# Mutating a minibinder against a Pseudomonas protein

The target is a putative phage abortive infection protein from an unclassified Pseudomonas, possibly just one domain of it.

Target sequence: MYSLFRFIDDVEITQKKHLGAVVRSLLSNHELVFIFYNCLSEKGRKFNRFAIEYALFDNLDVELLLNKMHVVHADRATLGGNKVALSLYEVR

The site is largely helical, spanning target residues from His30 to Lys43 and from Glu63 to His73, plus the N-terminus.

The starting minibinder has 63 residues: SPEEKLRRQEEIVEEISKYLGEEERKELLENFEEVAEIIMPDFSEEEQEELRDFLKSIRKILA

Computed backbone of the complex, before any changes:
Amino acid sequence: MYSLFRFIDDVEITQKKHLGAVVRSLLSNHELVFIFYNCLSEKGRKFNRFAIEYALFDNLDVELLLNKMHVVHADRATLGGNKVALSLYEVR
Amino acid sequence: SPEEKLRRQEEIVEEISKYLGEEERKELLENFEEVAEIIMPDFSEEEQEELRDFLKSIRKILA
Repeated sequence: MYSLFRFIDDVEITQKKHLGAVVRSLLSNHELVFIFYNCLSEKGRKFNRFAIEYALFDNLDVELLLNKMHVVHADRATLGGNKVALSLYEVR
Repeated sequence: SPEEKLRRQEEIVEEISKYLGEEERKELLENFEEVAEIIMPDFSEEEQEELRDFLKSIRKILA
């Protein structure tokens, strides 16, 4: 998994559209949770642009988070089109 | 359950650690410790204890 993110970071822009679809298909729900929490850290914020560009968290199941209200700690932009996560963000 | 969810995260960390050098392991540990501080107040006392146990396990894996 970590090697996959290093590979994506190295790939030229013209291939990223196709890689985004492949990455989303290869990540389990629990791996998405891992990435979500890592993005909250200062150094992990470098992954925010990938989360936004590839819509990684559109399919994040908030019920798999340790606490679903943890979505409020994320940058709102990284939640993308995840309606459930955004609704929790707004009721905070 | 938070215990089951933390166990799943521990498994992911253990698998990833096989591909990390010393500096990368230190960085990942620092990230987890930082995130734990951010989310700890959102947990009950029992859940906080489980998160602390998780961090002890992560420190051993990434040491």

Every structure and binding effect described here is computed, not measured. Each mutant is compared with the baseline, the best design so far.

## 1. F43L

Binder loop residue Phe43 rests against target Leu66 and His70, so what does F43L do? The mutant is predicted to bind far worse. No reliable pose emerges, suggesting that leucine cannot replace the broad aromatic ring.

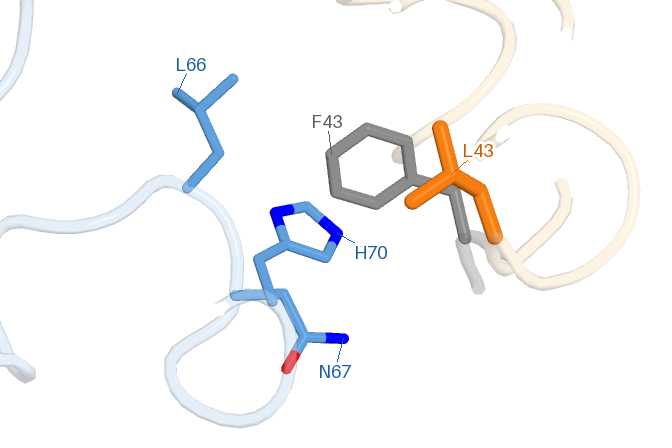
F43L overlaid on the baseline pose, with the old side chain gray, the new one orange, and target Leu66, Asn67 and His70 blue. Throughout, dashed lines are the polar contacts of just the one model drawn; the text goes by what most predictions agree on, which may be fewer bonds.

## 2. N31F

What if N31F replaces an asparagine that hydrogen-bonds to target Asn38 and touches Ser41? Predicted binding is far worse, and the complex cannot be placed confidently. A bulky ring probably crowds this polar spot.

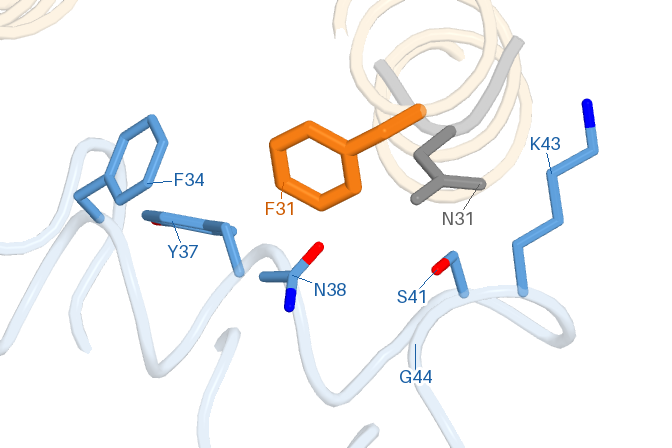
N31F beside target Tyr37, Asn38 and Ser41.

## 3. K5S

Binder Lys5 hydrogen-bonds to the target backbone at Glu63 and Leu65 and lies along Leu64 to Leu66. How does K5S fare? It is predicted to bind about as well. Serine bonds to the backbone of target Leu64 instead, which may compensate. The baseline keeps lysine.

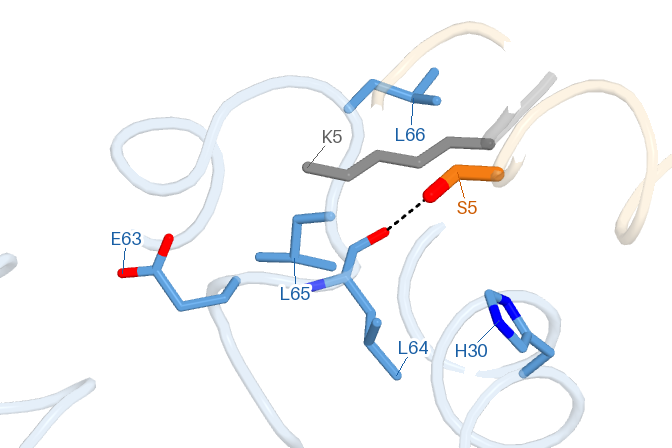
K5S near target Glu63, Leu64, Leu65 and Leu66.

## 4. F43I

What happens when F43I replaces the ring lying on target Leu66 and His70? This mutant is predicted to bind far worse, with no dependable pose. As with leucine, hydrophobicity alone seems insufficient.

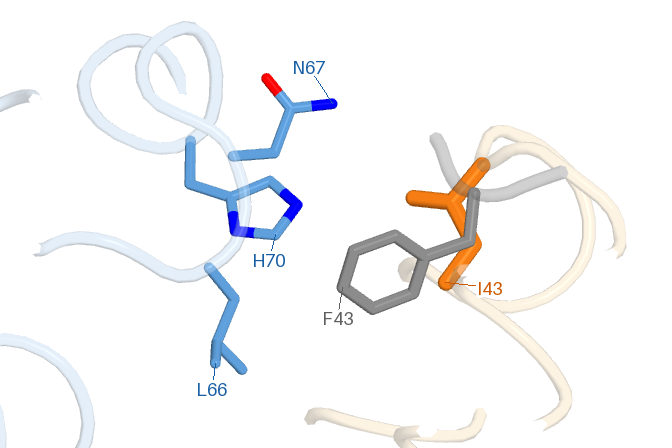
F43I overlaid on the baseline pose, by target Leu66, Asn67 and His70.

## 5. I39H

Binder Ile39, on helix 2, nestles against target Tyr37 and His70. What follows from I39H? The design is predicted to bind much worse, and its placement becomes uncertain. A flat, polar ring probably suits this spot poorly.

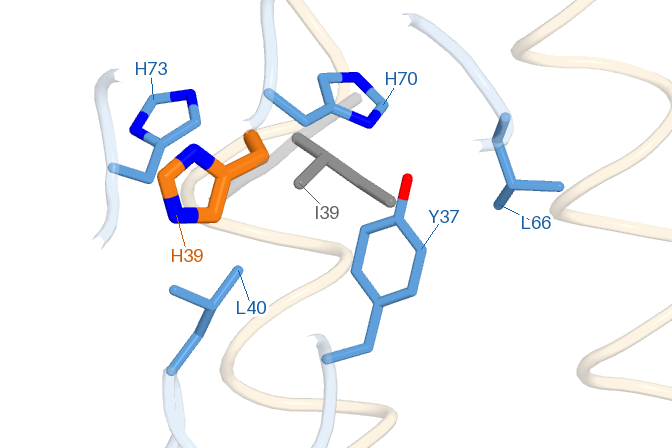
I39H overlaid on the baseline pose, among target Tyr37, Leu40 and His70.

## 6. N31D and V35M

Binder Asn31 meets target Asn38 and Ser41, while binder Val35 touches target Tyr37, Leu40 and Ser41. How do N31D and V35M perform together? The mutant is predicted to bind worse. Aspartate bonds to Ser41 instead of Asn38, methionine retains only Tyr37, and binder Glu27 loses its salt bridge to target Lys46. Either mutation could be responsible.

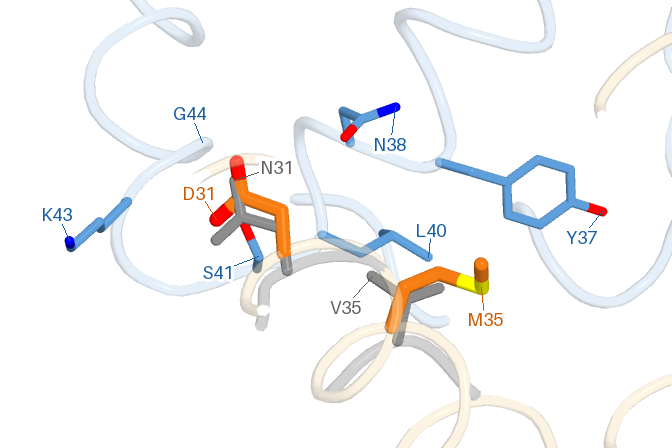
N31D and V35M with target Tyr37, Asn38, Leu40 and Ser41.

## 7. D42T and F43N

Binder Asp42 hydrogen-bonds to target Asn67 and His73 and touches His70, while binder Phe43 covers target Leu66 and His70. What about D42T with F43N? Binding is predicted to be far worse, without a trustworthy pose. Losing the ring may be enough to explain this, leaving threonine's effect unknown.

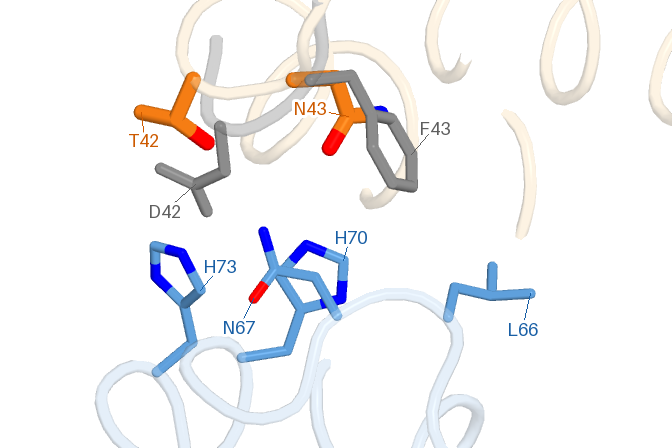
D42T and F43N overlaid on the baseline pose, by target Leu66, Asn67, His70 and His73.

## 8. L28Q

Binder Leu28, on helix 2, only grazes target Phe34 and Asn38. What does L28Q bring? The mutant is predicted to bind better and becomes the baseline. Glutamine hydrogen-bonds to Asn38, likely giving that amide a more suitable partner, and binder Tyr19 now touches target Tyr2.

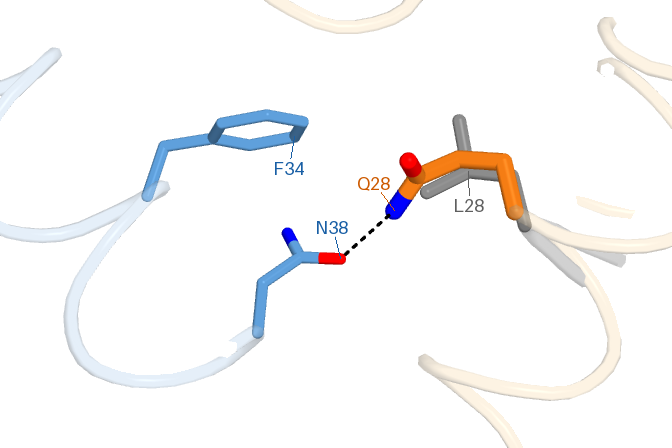
L28Q beside target Phe34 and Asn38.

## 9. E30R and V35A

Binder Glu30 forms a salt bridge with target Lys43, and binder Val35 contacts target Tyr37, Leu40 and Ser41. Where do E30R and V35A lead? They lead to far worse predicted binding. Arginine finds no stable partner, and alanine reaches only Leu40. Both the charge reversal and the reduced packing may contribute.

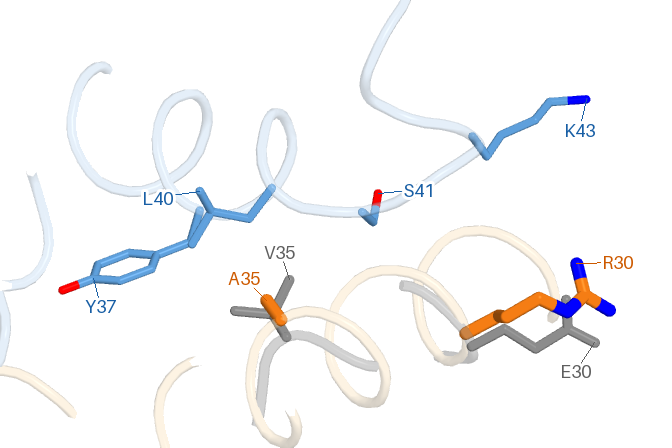
E30R and V35A with target Tyr37, Leu40, Ser41 and Lys43.

## 10. I16L and E24Q

Binder Ile16, on helix 1, contacts target Met1 and Phe34, while binder Glu24 just brushes target Tyr2. What comes of I16L with E24Q? The mutant is predicted to bind better, so both mutations carry forward. Leucine meets target Phe5, Ile8 and Phe34, while glutamine only skims target Glu12. Fuller hydrophobic packing is a plausible reason, though neither mutation is tested alone.

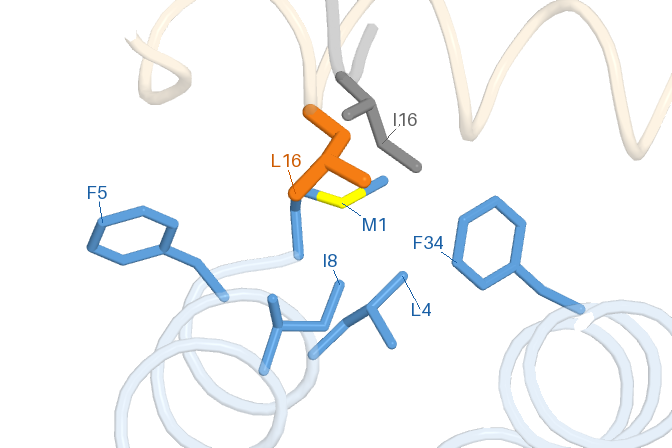
I16L among target Met1, Phe5, Ile8 and Phe34.

## 11. R7Q and Q9H

On helix 1, binder Arg7 has no lasting contact, while Gln9 bonds to the backbone of target His30 and touches target Phe34. How do R7Q and Q9H compare with the baseline? The mutant is predicted to bind worse. Position 7 stays unengaged, and histidine meets target Val33 and Phe34 without the hydrogen bond, a possible cause. Binder Ile39 also loses target Tyr37.

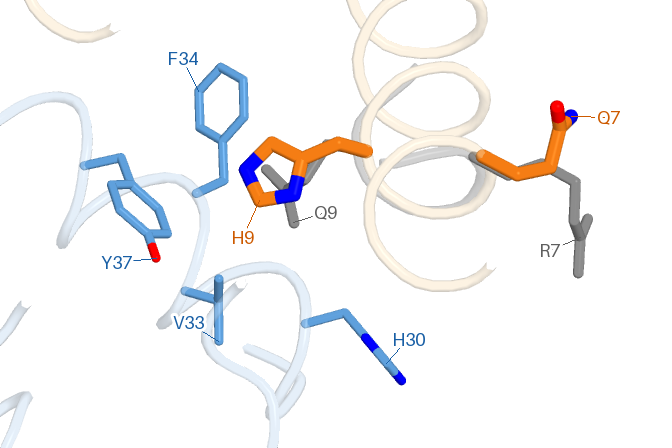
R7Q and Q9H, with target His30, Val33, Phe34 and Tyr37.

## 12. L20Q

Binder loop residue Leu20 leans on target Phe5. What is the effect of L20Q? Much worse binding is predicted, and no convincing pose remains. A polar amide probably cannot sustain this hydrophobic contact.

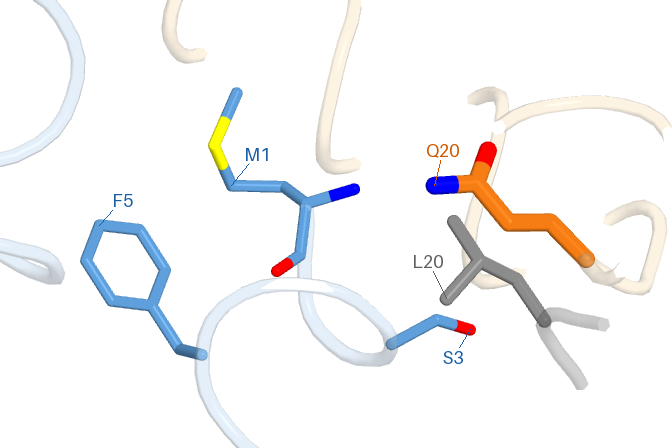
L20Q near target Met1, Ser3 and Phe5.

## 13. Q9F and E34S

Binder Gln9 engages target His30 and Phe34. Binder Glu34 touches target Ser41 and Glu42, bonding to the latter's backbone despite their like charges. What do Q9F and E34S do? The design is predicted to bind far worse. Phenylalanine reaches target Val33, Tyr37 and Leu66, and serine makes only glancing contact. Losing the backbone bonds may outweigh the new packing and any relief of repulsion.

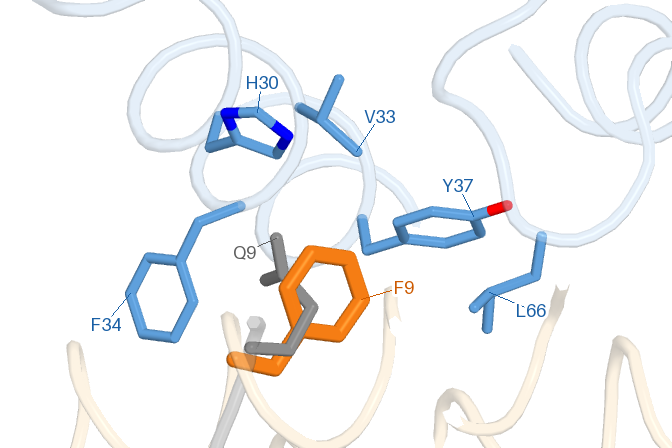
Q9F among target His30, Val33, Tyr37 and Leu66.

## 14. P2V and E15R

On helix 1, binder Pro2 hardly reaches target Leu66, and binder Glu15 rests on target Met1. What results from P2V with E15R? The mutant is predicted to bind better and takes over as baseline. Valine and arginine only graze target Leu66 and Tyr2, respectively, which does not explain the gain. Elsewhere, binder Asp42 adds a hydrogen bond to target His70, while binder Leu16 trades target Ile8 for Tyr2.

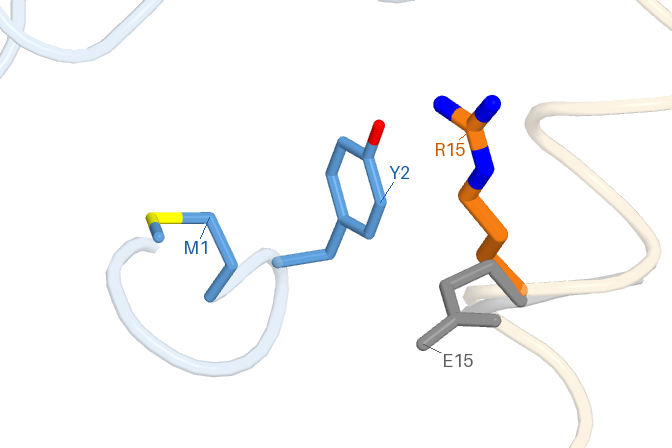
E15R near target Met1 and Tyr2.

## 15. F32L

Binder Phe32, on helix 2, sits against target Phe34. How does F32L turn out? It is predicted to bind better and joins the baseline. Leucine keeps that contact, and binder Arg15 gains a salt bridge to target Glu31. The smaller side chain may let the helices settle more favorably.

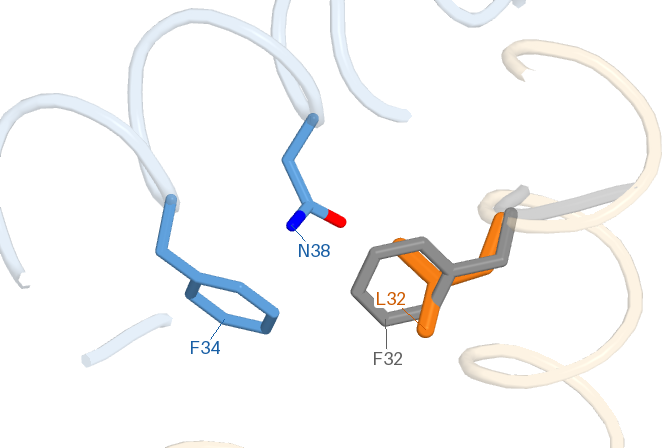
F32L beside target Phe34 and Asn38.

## 16. Q9H and M40K

Binder Gln9 still holds target His30 and Phe34, while binder Met40 lacks a steady partner. What about Q9H with M40K? Predicted binding is worse. Lysine stays unengaged, and histidine touches target Val33, Phe34 and Tyr37. The missing backbone bond is again a suspect, although Q9H is never isolated.

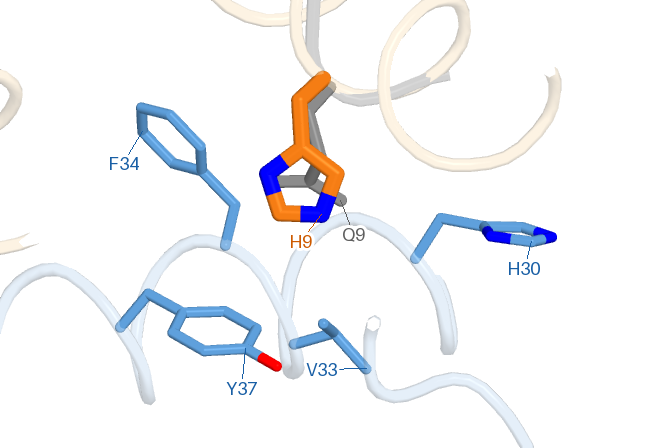
Q9H with target His30, Val33, Phe34 and Tyr37.

## 17. R8V

Binder Arg8, on helix 1, lies against target His30. What does R8V change? Predicted binding stays about level, and the baseline keeps arginine. Valine also touches His30, so the charge seems dispensable.

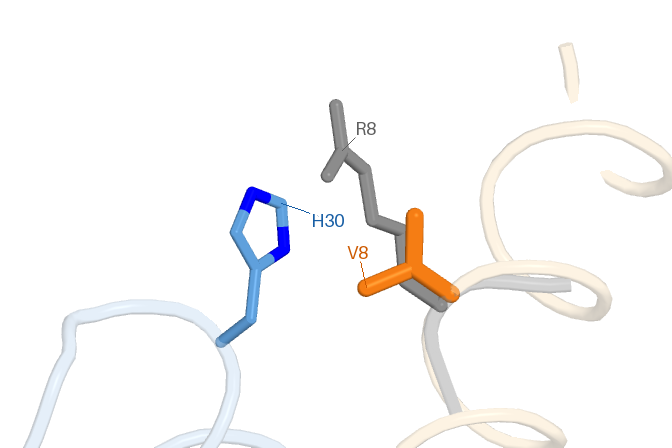
R8V beside target His30.

## 18. N31T

Binder Asn31 now touches only target Ser41. How does N31T fare? It is predicted to bind about equally well and is not carried forward. Threonine meets target Asn38 instead, while binder Leu32 loses target Phe34. A small, neutral, polar residue appears acceptable here.

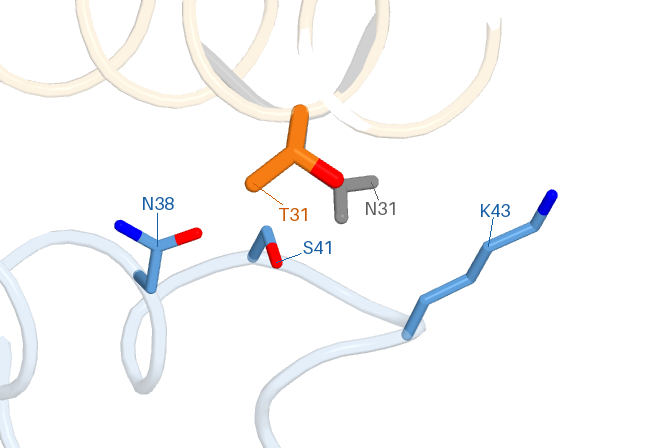
N31T near target Asn38, Ser41 and Lys43.

## What does this target want from a binder?

The best design carries P2V, E15R, I16L, E24Q, L28Q and F32L, and is predicted to bind far better than the start.

Final sequence: SVEEKLRRQEEIVERLSKYLGEEQRKEQLENLEEVAEIIMPDFSEEEQEELRDFLKSIRKILA

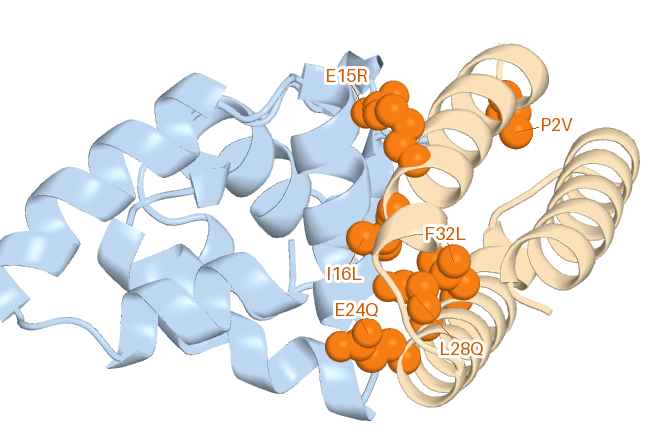
The final complex, with the target pale blue, the binder pale orange and the mutated side chains as orange spheres.

The predictions favor hydrophobic binder residues along the site: Ile12, Leu16 and Leu32 around target Phe34, Val35 and Ile39 against target Tyr37, and an aromatic Phe43 over target Leu66 and His70. They also favor keeping the binder's loop residue Leu20.

Among polar contacts, they favor binder Gln28 paired with target Asn38, and probably the bonds from binder Gln9 and Glu34 to the target backbone. The best model also pairs binder Arg15 with target Glu31, and binder Asp42 with target His70 and His73.

Binder positions 5 and 8 tolerate the smaller residues tried. The predictions argue against a bulky ring at 31, polar replacements at 20 or 39, and removing the ring at 43. On the weaker evidence of paired mutations, they also discourage resizing Val35 or replacing Gln9.